# Worked Trials on a Nanobody Against the HeH/LEM Domain-Containing Protein from Pseudomonas

The target is the HeH/LEM domain-containing protein from Pseudomonas, and the sequence shown may be one domain of it. The binder is a nanobody. Residues are numbered sequentially along each chain.

Target sequence: MIKLTELFKFSPDGMAVVEYPAGEHELDGRALEIAQELGIVGAVAADPLKMNKDDLKAWLTAKGITFDAAANKDALLALVPK

Starting binder sequence: QVQLQESGGGLVQPGGSLRLSCAASGDFSSLNDVGWYRQAPGHQRELVAVKAKYRPPTYTESVKGRFTISRDNARKMVYLQMNSLKPEDTAVYYCNAYKYERSGGGVEVYDYWGQGTQVTVSS

Folding the sequences together gives this model.
């Protein structure tokens, strides 16, 4: 699994376009090579389901997602993008 | 859209030279990277040389000092000068380019390939 930090639209033949939304993908071959060269492949992110509440708040803040400071872990997990 | 066509391949003796050319049609100035790949029978395609628009060229180790990539934007051409050729250089050589565009918080990439030109190094 490879994590893309942003939307990546790739045309392997200069005509048809395949869309890869930001997030995790089974990306390989030429698409992965180009994504790496463009600097849009992120480090393997920690699994948010296994984070404690403080780490999860830090993760959400890094993603620019707002949350209630008093939210419990379940409420915070509901904000994690699919 | 860009179309690429290779030429200049052929049969050459070890130690000889060839110059491969790649003619581009369409919007050549928008291309970010241009390069050459090769594929020998029974092997995976491998990078030979790449020239990014604003960076010096890079080469695979086995061709450093022998091959030179160049790009002529005015003529819409990419070249590969191959000197001191060895039998191990025998392959189909492909011209490659891609461009990318930033839009809407993402990146869109178009990849272009030529049809290939055969280079055979044999006595």
């Amino acid at each position: 699994m490879i994590k893309l930090t942003e939307l990546f639209k790739f045309s392997p033949d200069g005509m048809a376009v395949v869309e890869y939304p930001a997030g995790e993908h089974e990306l390989d071959g030429r698409a992965l090579e180009i994504a790496q060269e463009l600097g849009i492949v992120g480090a393997v992110a920690a699994d948010p389901l296994k984070m404690n509440k403080d780490d999860l708040k830090a993760w959400l803040t890094a993603k620019g997602i707002t949350f209630d400071a008093a939210a419990n872990k379940d409420a915070l997990l509901a904000l994690v993008p699919k | 859209q860009v179309q690429l066509q290779e030429s200049g391949g052929g049969l050459v003796q070890p130690g000889g030279s060839l110059r491969l050319s790649c003619a581009a049609s369409g919007d050549f100035s928008s291309l970010n990277d241009v390069g050459w790949y090769r594929q020998a029978p029974g092997h995976q395609r491998e990078l030979v040389a790449v020239k990014a628009k604003y960076r010096p060229p890079t080469y695979t180790e086995s061709v450093k000092g022998r091959f030179t990539i160049s790009r002529d934007n005015a003529r819409k051409m990419v070249y590969l000068q191959m000197n001191s050729l060895k039998p191990e250089d025998t392959a189909v050589y492909y011209c490659n380019a891609y461009k990318y565009e930033r839009s809407g918080g993402g990146v869109e990439v178009y990849d272009y390939w030529g049809q290939g030109t055969q280079v055979t190094v044999s006595s």

Every structure and every binding outcome below is a computed estimate, not a measurement, and would need experiments to confirm it.

## Trial 1: V107Y and D111S

When V107Y and D111S are applied together to the starting design, contact with the target should weaken. The starting design therefore remains the working design. Both residues sit in CDR3. V107 pairs backbone to backbone with the target's L7 and K9 and rests its side chain against F8 and L38. D111 forms a salt bridge with the target's R30, lies against F10 and P12, and shares backbone hydrogen bonds with S11 and G14. The model cannot place either new side chain reliably. One likely factor is that serine carries no charge to answer R30, but the pair does not show which substitution does the harm.

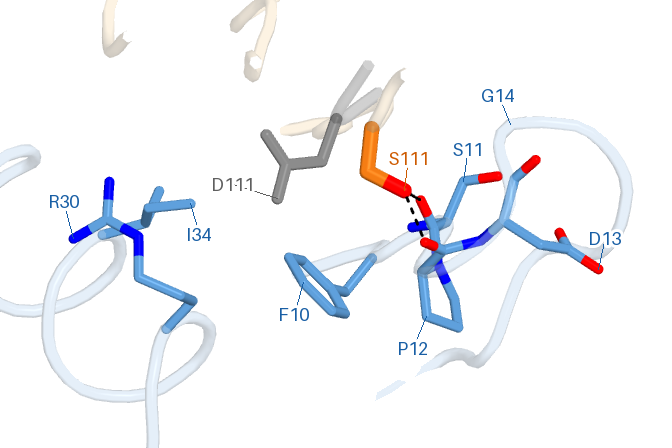
Close-up of D111S beside the target's F10, P12, R30 and I34, with the old side chain in gray, the new one in orange and the target's residues in blue. In every panel, a dashed line is a polar contact in that particular model; the text goes by what most predictions agree on, which may be fewer bonds.

## Trial 2: E101W and R102F

Once E101W and R102F are introduced, the interaction between this binder and the target strengthens, by prediction. Both substitutions are carried forward, and the result becomes the working design. These are neighbors in CDR3. R102 begins with a salt bridge to the target's E6. F102 gives that up and lies instead against E6, I40, A62 and K63, a broader and partly greasy surface that plausibly suits an aromatic ring. Position 101 has no steady contact with the target before or after, so the contacts do not reveal what W101 contributes. The gain belongs to the pair until something separates them.

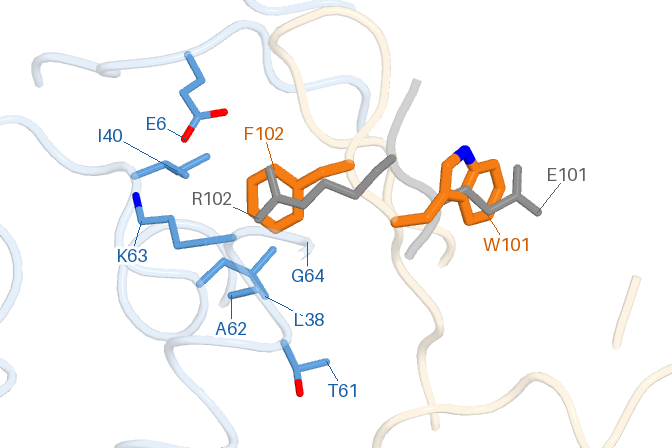
Close-up of E101W and R102F near the target's E6, I40, A62 and K63, with the old binder laid onto the new pose.

## Trial 3: F102R and V107I

With F102R and V107I installed, the binder is predicted to prove an equivalent binder, and the working design stays as it is. F102R restores the starting side chain at 102, and with it the salt bridge to the target's E6, at the cost of the contacts with I40, A62 and K63. I107 keeps the backbone pairing with L7 and K9. Its side chain still meets L38, and exchanges F8 for I40. Isoleucine is greasy like valine and only slightly larger, which may be why the strand pairing survives.

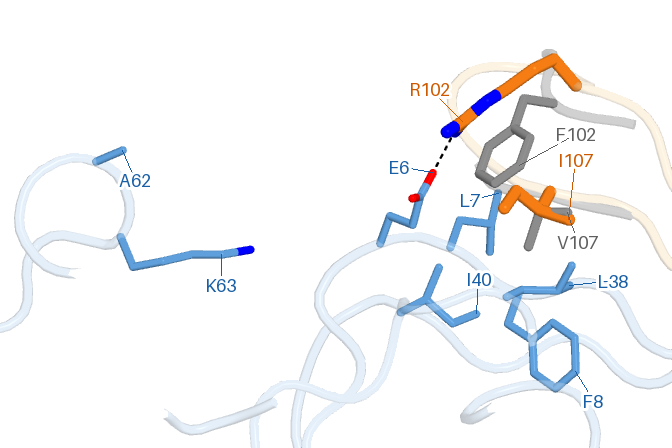
Close-up of F102R and V107I near the target's E6, F8, L38 and I40.

## Trial 4: R55K

R55K likely makes the binder neither tighter nor looser than the working design, which is retained. Position 55 is in CDR2, where R55 forms a salt bridge with the target's D55. K55 forms the same one. Arginine and lysine are both long and positively charged, so the simplest inference is that the acidic partner is served about equally well by either.

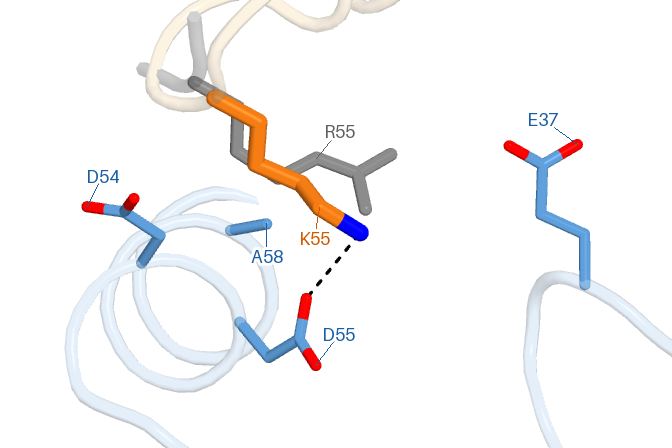
Close-up of R55K near the target's D54 and D55.

## Trial 5: K53R and F102R

Within the binder, the K53R and F102R changes are predicted not to alter its affinity for the target. Neither is carried forward. K53, in CDR2, has no steady contact with the target, and neither does R53. At 102, arginine again trades the surface around I40, A62 and K63 for a salt bridge with the target's E6. This is the second pair in which F102R costs nothing visible, which suggests that a charge partnered with E6 can stand in for the aromatic contacts here.

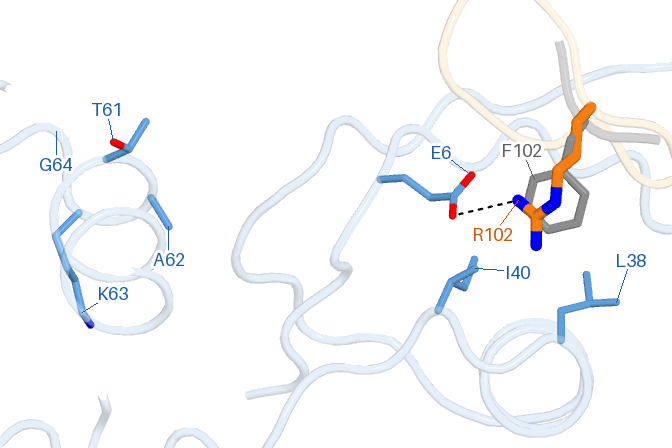
Close-up of F102R near the target's E6, I40, A62 and K63.

## Trial 6: Y54E and F102Y

The Y54E and F102Y variant binds the target about equally, probably, so the working design does not change. Y54, in CDR2, lies against the target's K57, whereas E54 makes no steady contact, even though its charge is opposite to that of lysine. In CDR3, Y102 keeps to K63 alone, touching it and forming a side-chain hydrogen bond to its backbone. The tyrosine hydroxyl offers a polar contact that phenylalanine cannot, which may help offset the lost greasy surface.

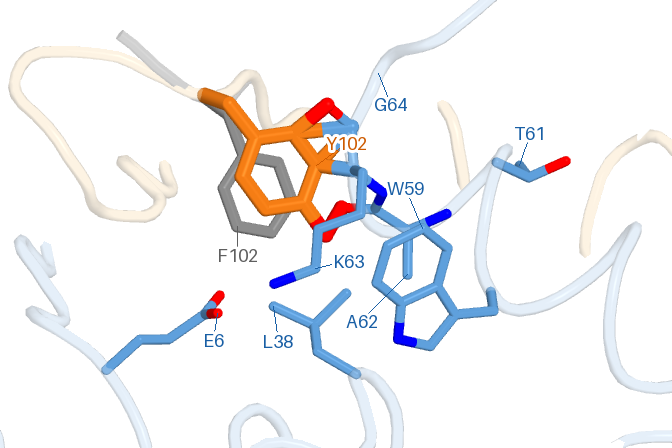
Close-up of F102Y near the target's L38, A62 and K63.

## Trial 7: K53R

When K53R is applied alone, contact with the target should persist unchanged, and the working design keeps its lysine. Neither side chain at this CDR2 position settles against the target, and the two carry the same charge, so a neutral result is unsurprising. The trial also sheds light on an earlier pair. K53R is neutral by itself and neutral alongside F102R, so F102R is probably close to neutral too. It follows that the gain from E101W and R102F may not rest on F102 alone, although W101 has not been tested separately.

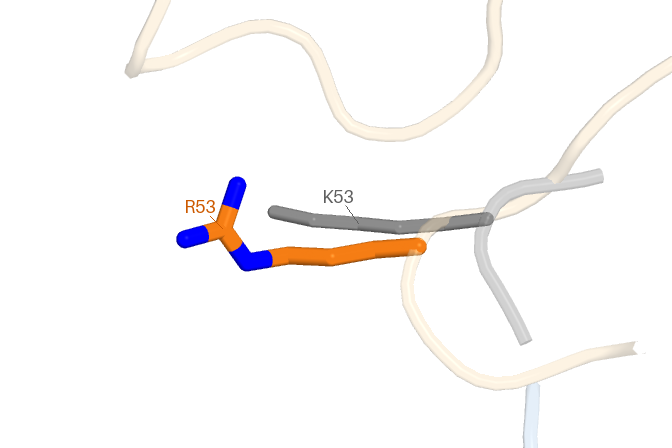
Close-up of K53R, with no target residue near enough to be drawn.

## Trial 8: F102L

Once F102L is introduced, the interaction between this binder and the target weakens, by prediction, and the working design keeps F102. Leucine is greasy, as phenylalanine is, yet L102 holds no steady contact with the target: E6, I40, A62 and K63 are all given up. The neighboring S103 gains a hydrogen bond to the target's K9, which does not appear to compensate. A plausible reading is that leucine, smaller than phenylalanine and lacking its ring, covers this surface poorly, and it has no charge to offer E6 as arginine does.

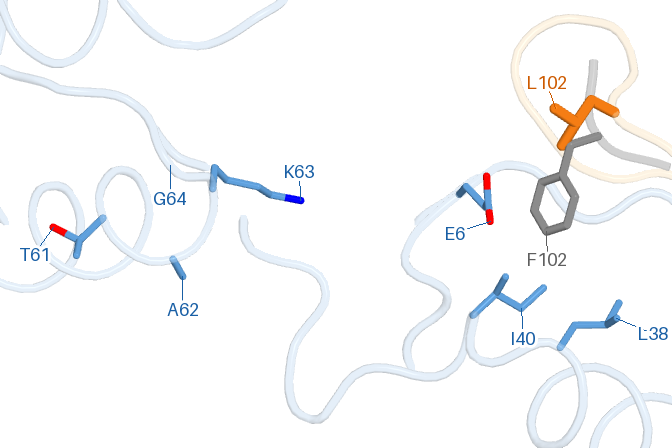
Close-up of F102L near the target's E6, I40, A62 and K63.

## Trial 9: F102Y

With F102Y installed by itself, the binder is predicted to prove an equivalent binder, and F102 stays in the working design. Here Y102 makes only slight contact with the target's E6 and L38, not the hydrogen bond to K63 modelled when Y54E was also present. The contacts alone would suggest a loss, so they do not explain the neutral result. What tyrosine shares with phenylalanine is an aromatic ring, and that may be enough at this position.

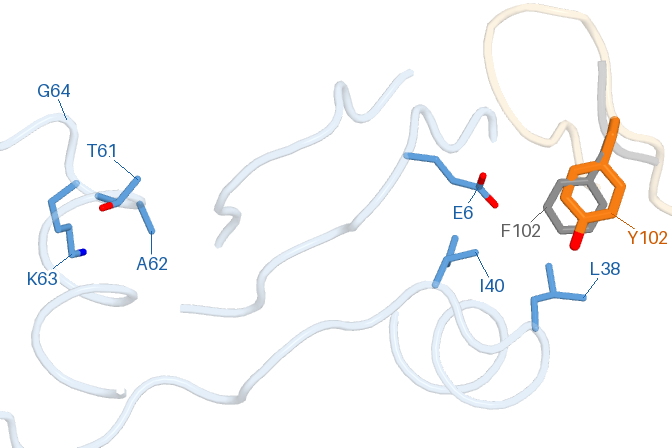
Close-up of F102Y near the target's E6, L38, I40 and K63.

## Trial 10: E108L and D111Y

E108L and D111Y together likely make the binder a much looser one than the working design, which is kept. Both positions are in CDR3. E108 lies against the target's K9, an opposite charge, and D111 holds its salt bridge with R30 along with contacts to F10, P12 and I34. Neither replacement can be placed reliably. Both substitutions remove a negative charge that faces a basic target residue, a reasonable suspect for the large loss, though the pair leaves the blame undivided.

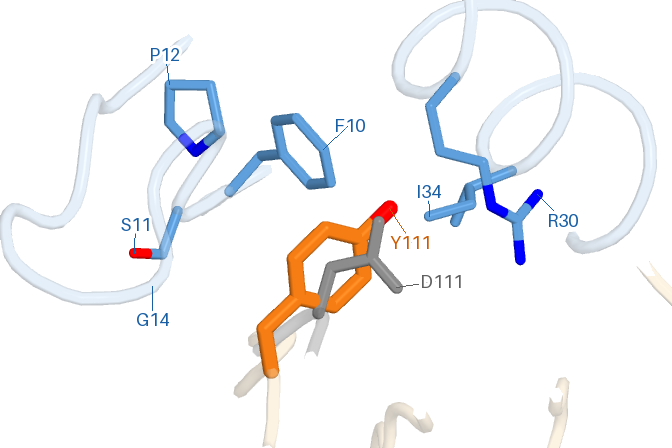
Close-up of D111Y near the target's F10, P12, R30 and I34.

## Trial 11: Y98K and V107Y

Within the binder, the Y98K and V107Y changes are predicted to decrease its affinity for the target sharply, and neither is kept. Y98, in CDR3, rests on the target's I34 and hydrogen-bonds to E37. V107 supplies backbone pairing with L7 and K9 and touches F8 and L38. Neither new side chain has a dependable position in the model. V107Y has now appeared in two losing pairs, each time with a different partner. That raises suspicion that tyrosine is too bulky for this place, without proving it.

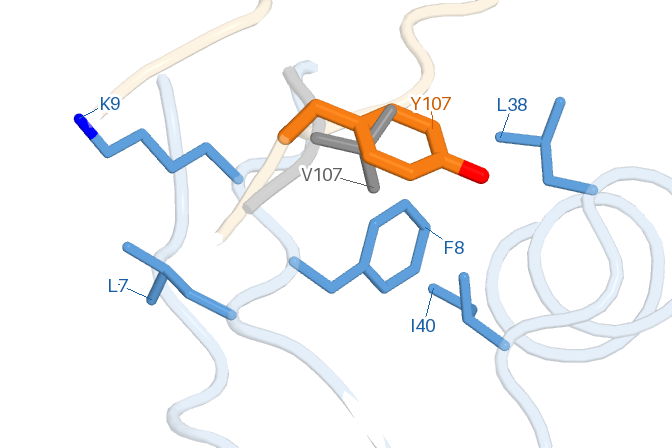
Close-up of V107Y near the target's L7, F8, K9 and L38, with the variant laid onto the earlier design's pose.

## Trial 12: D111L

The D111L variant binds the target worse, probably, and D111 remains in the working design. This substitution stands alone, so the loss can be assigned to position 111. Aspartate's negative charge meets the target's R30, while the residue also touches F10, P12 and I34 and shares backbone hydrogen bonds with S11 and G14. Leucine cannot be placed confidently. It could in principle suit the greasy neighbors, but it has no charge for R30, and that is the likeliest reason for the loss.

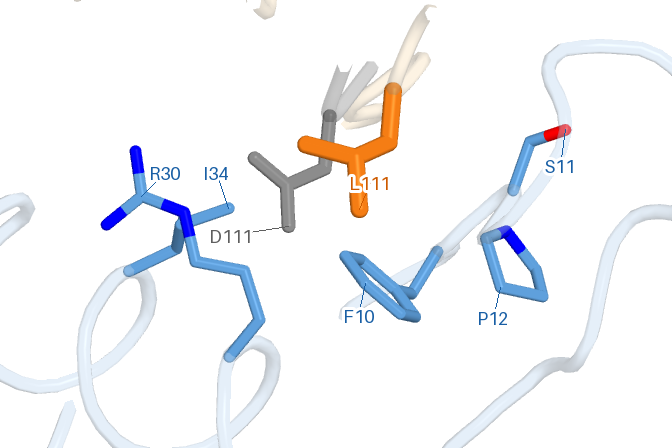
Close-up of D111L near the target's F10, P12, R30 and I34.

## Trial 13: Y54I

When Y54I is applied, contact with the target should persist unchanged, so the working design keeps Y54. The tyrosine's contact with the target's K57 disappears, and I54 finds no steady replacement. Losing it without a predicted penalty suggests that this CDR2 contact adds little. Y54E, tried earlier beside F102Y, agrees with that view.

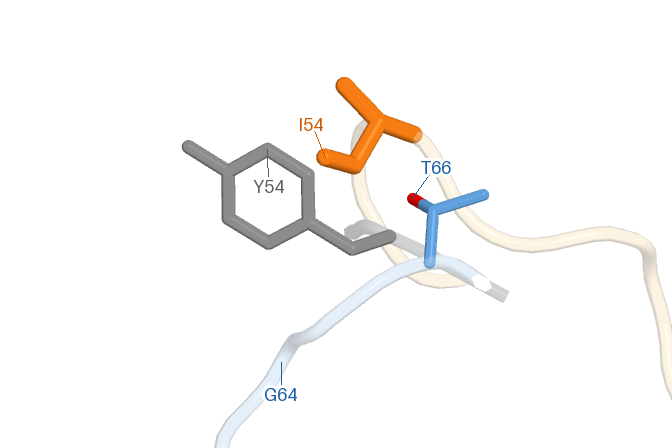
Close-up of Y54I near the target's G64 and T66, with the old binder laid onto the new pose.

## Trial 14: D33R

Once D33R is introduced, the interaction between this binder and the target strengthens greatly, by prediction. The substitution is carried forward and defines a new working design. D33, in CDR1, sits close to the target's E37, where two negative charges repel. R33 reverses the sign, forming a salt bridge with E37 and resting against it. The new arginine also comes near the target's R30, a like charge, and D111 loses some side-chain contact with R30 while keeping its salt bridge. Replacing a repulsion with an attraction is the probable source of the gain.

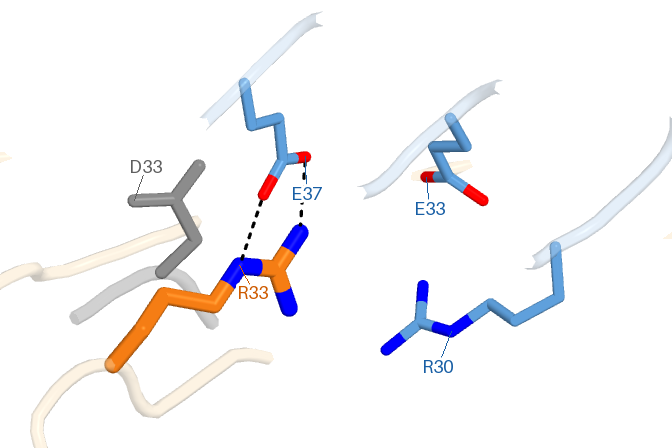
Close-up of D33R near the target's R30, E33 and E37.

## Trial 15: G106Y and V109Y

With G106Y and V109Y installed, the binder is predicted to prove a far inferior binder, and the working design is unchanged. Both positions are in CDR3. G106 makes slight contact with the target's E6 and L7, while Y106 reaches K9 and V17. V109 pairs through its backbone with K9 and S11, and Y109 loses that pairing, though it touches F10, P12, R30 and I34. The whole pose shifts, and R33 leaves the target's E37 for E33. The two added rings are probably too large for the original arrangement, but their effects cannot be separated.

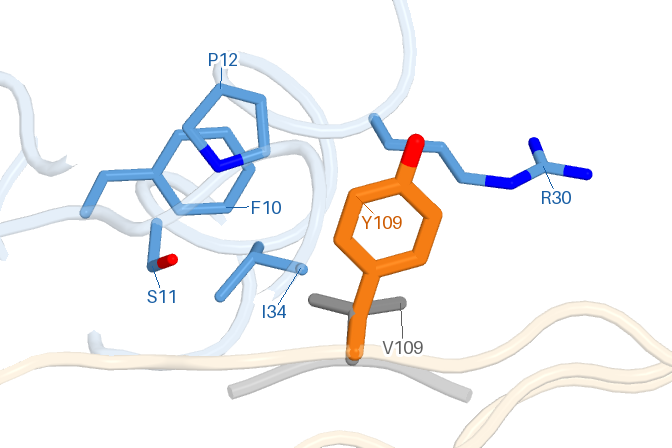
Close-up of V109Y near the target's F10, P12, R30 and I34, with the old binder laid onto the new pose.

## Trial 16: Y54L

Y54L likely makes the binder neither tighter nor looser than the working design, which is retained. In the current model Y54 has no steady contact with the target, and L54 only grazes F67. With so little contact on either side of the change, a neutral outcome is what one would expect.

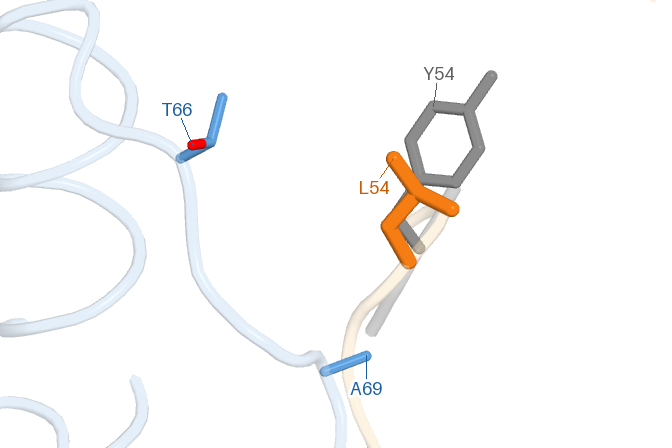
Close-up of Y54L near the target's T66 and A69.

## Trial 17: V109L

Within the binder, the V109L change is predicted not to alter its affinity for the target, and V109 stays. L109 preserves the backbone pairing with the target's K9 and S11 and the contacts with F10 and I34, exchanging F8 for L38. Nearby, V107 gains contact with L38, while F102 loses A62 and K63. Leucine is greasy like valine and only a little larger, so this surface probably tolerates it.

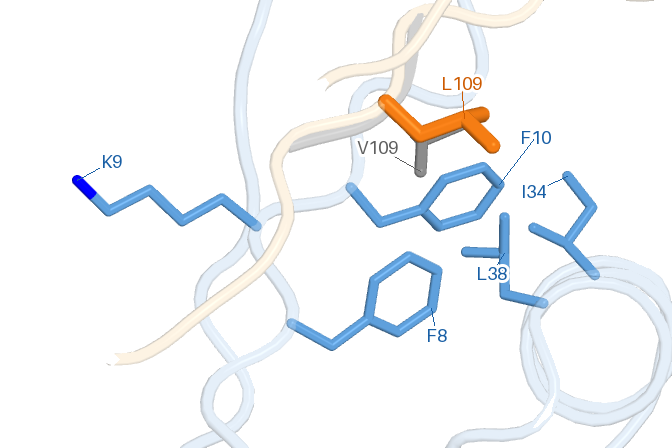
Close-up of V109L near the target's F8, F10, I34 and L38.

## Trial 18: V107L

The V107L variant binds the target about equally, probably, and the working design keeps its valine. L107 retains the backbone pairing with L7 and K9 and the contact with F8, and adds L38 and I40. Y98 also gains L38, and D111 regains R30 as a side-chain neighbor. These additions bring no predicted benefit, and the contacts do not say why. As with isoleucine, a modest greasy side chain appears acceptable.

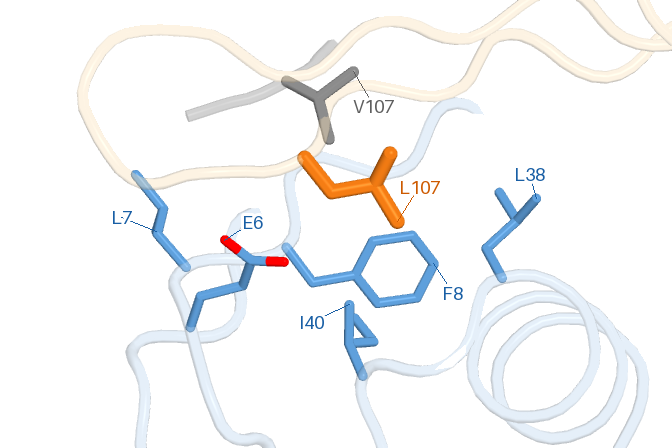
Close-up of V107L near the target's L7, F8, L38 and I40.

## Trial 19: Y98F and D111Y

When Y98F and D111Y are applied together, contact with the target should weaken greatly, so neither enters the working design. Y98 touches the target's I34 and hydrogen-bonds to E37; phenylalanine has no hydroxyl with which to do the latter. D111Y again removes the negative charge facing R30. Neither new side chain is placed reliably. Given the loss seen with D111L alone, position 111 probably accounts for part of the damage, and the share due to Y98F remains unknown.

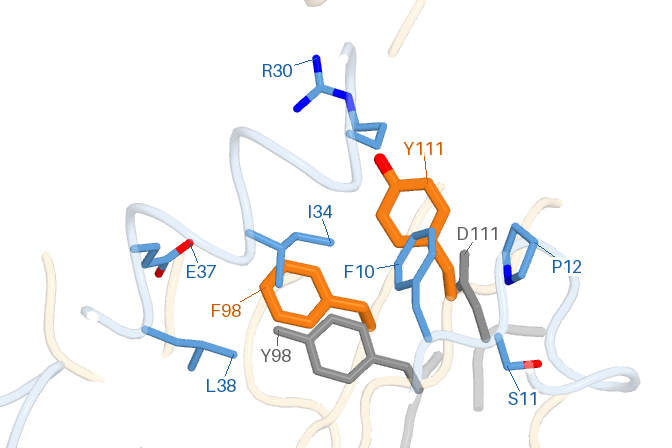
Close-up of Y98F and D111Y near the target's F10, R30, I34 and E37.

## The Final Design

The best design overall is the one reached with D33R, carrying three substitutions from the start: D33R, E101W and R102F. It is predicted to bind far better than the starting design, and its modelled interface is held with moderate confidence.

Final binder sequence: QVQLQESGGGLVQPGGSLRLSCAASGDFSSLNRVGWYRQAPGHQRELVAVKAKYRPPTYTESVKGRFTISRDNARKMVYLQMNSLKPEDTAVYYCNAYKYWFSGGGVEVYDYWGQGTQVTVSS

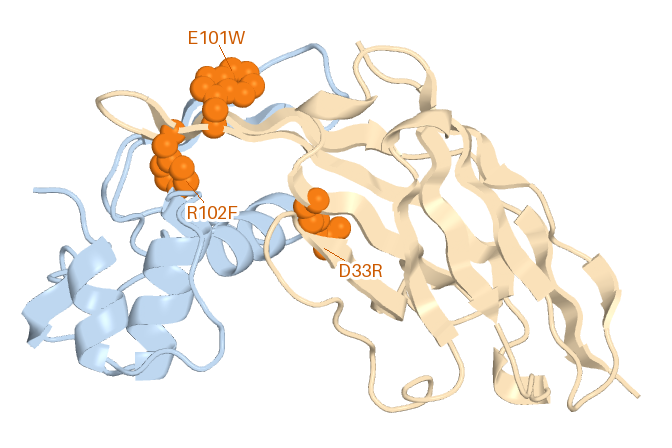
The whole final complex, with the target in pale blue, the binder in pale orange and the side chains that differ from the start as orange spheres.

## What This Target Wants from a Binder

The predictions favor a binder that matches charge at the target's helix and lays a CDR3 strand along the target's L7 to S11. At position 33, a positive side chain facing the target's E37 is favored over a negative one. At 111, the predictions favor keeping aspartate opposite R30: leucine alone is worse, and serine and tyrosine appear only in losing pairs.

Positions 107 and 109 favor modest greasy side chains that preserve the backbone pairing. Valine and leucine serve at both, and isoleucine seems acceptable at 107. Tyrosine is best avoided at either, with the caution that it was never tried alone. Y98 and E108 are also worth keeping, although their replacements were tested only in losing pairs.

Position 102 accepts phenylalanine, tyrosine or, apparently, arginine, but not leucine. W101 came in with a winning pair, and its own share is unresolved. In CDR2, positions 53, 54 and 55 tolerate the changes tried, so the predictions offer little reason to expect large gains there from similar substitutions.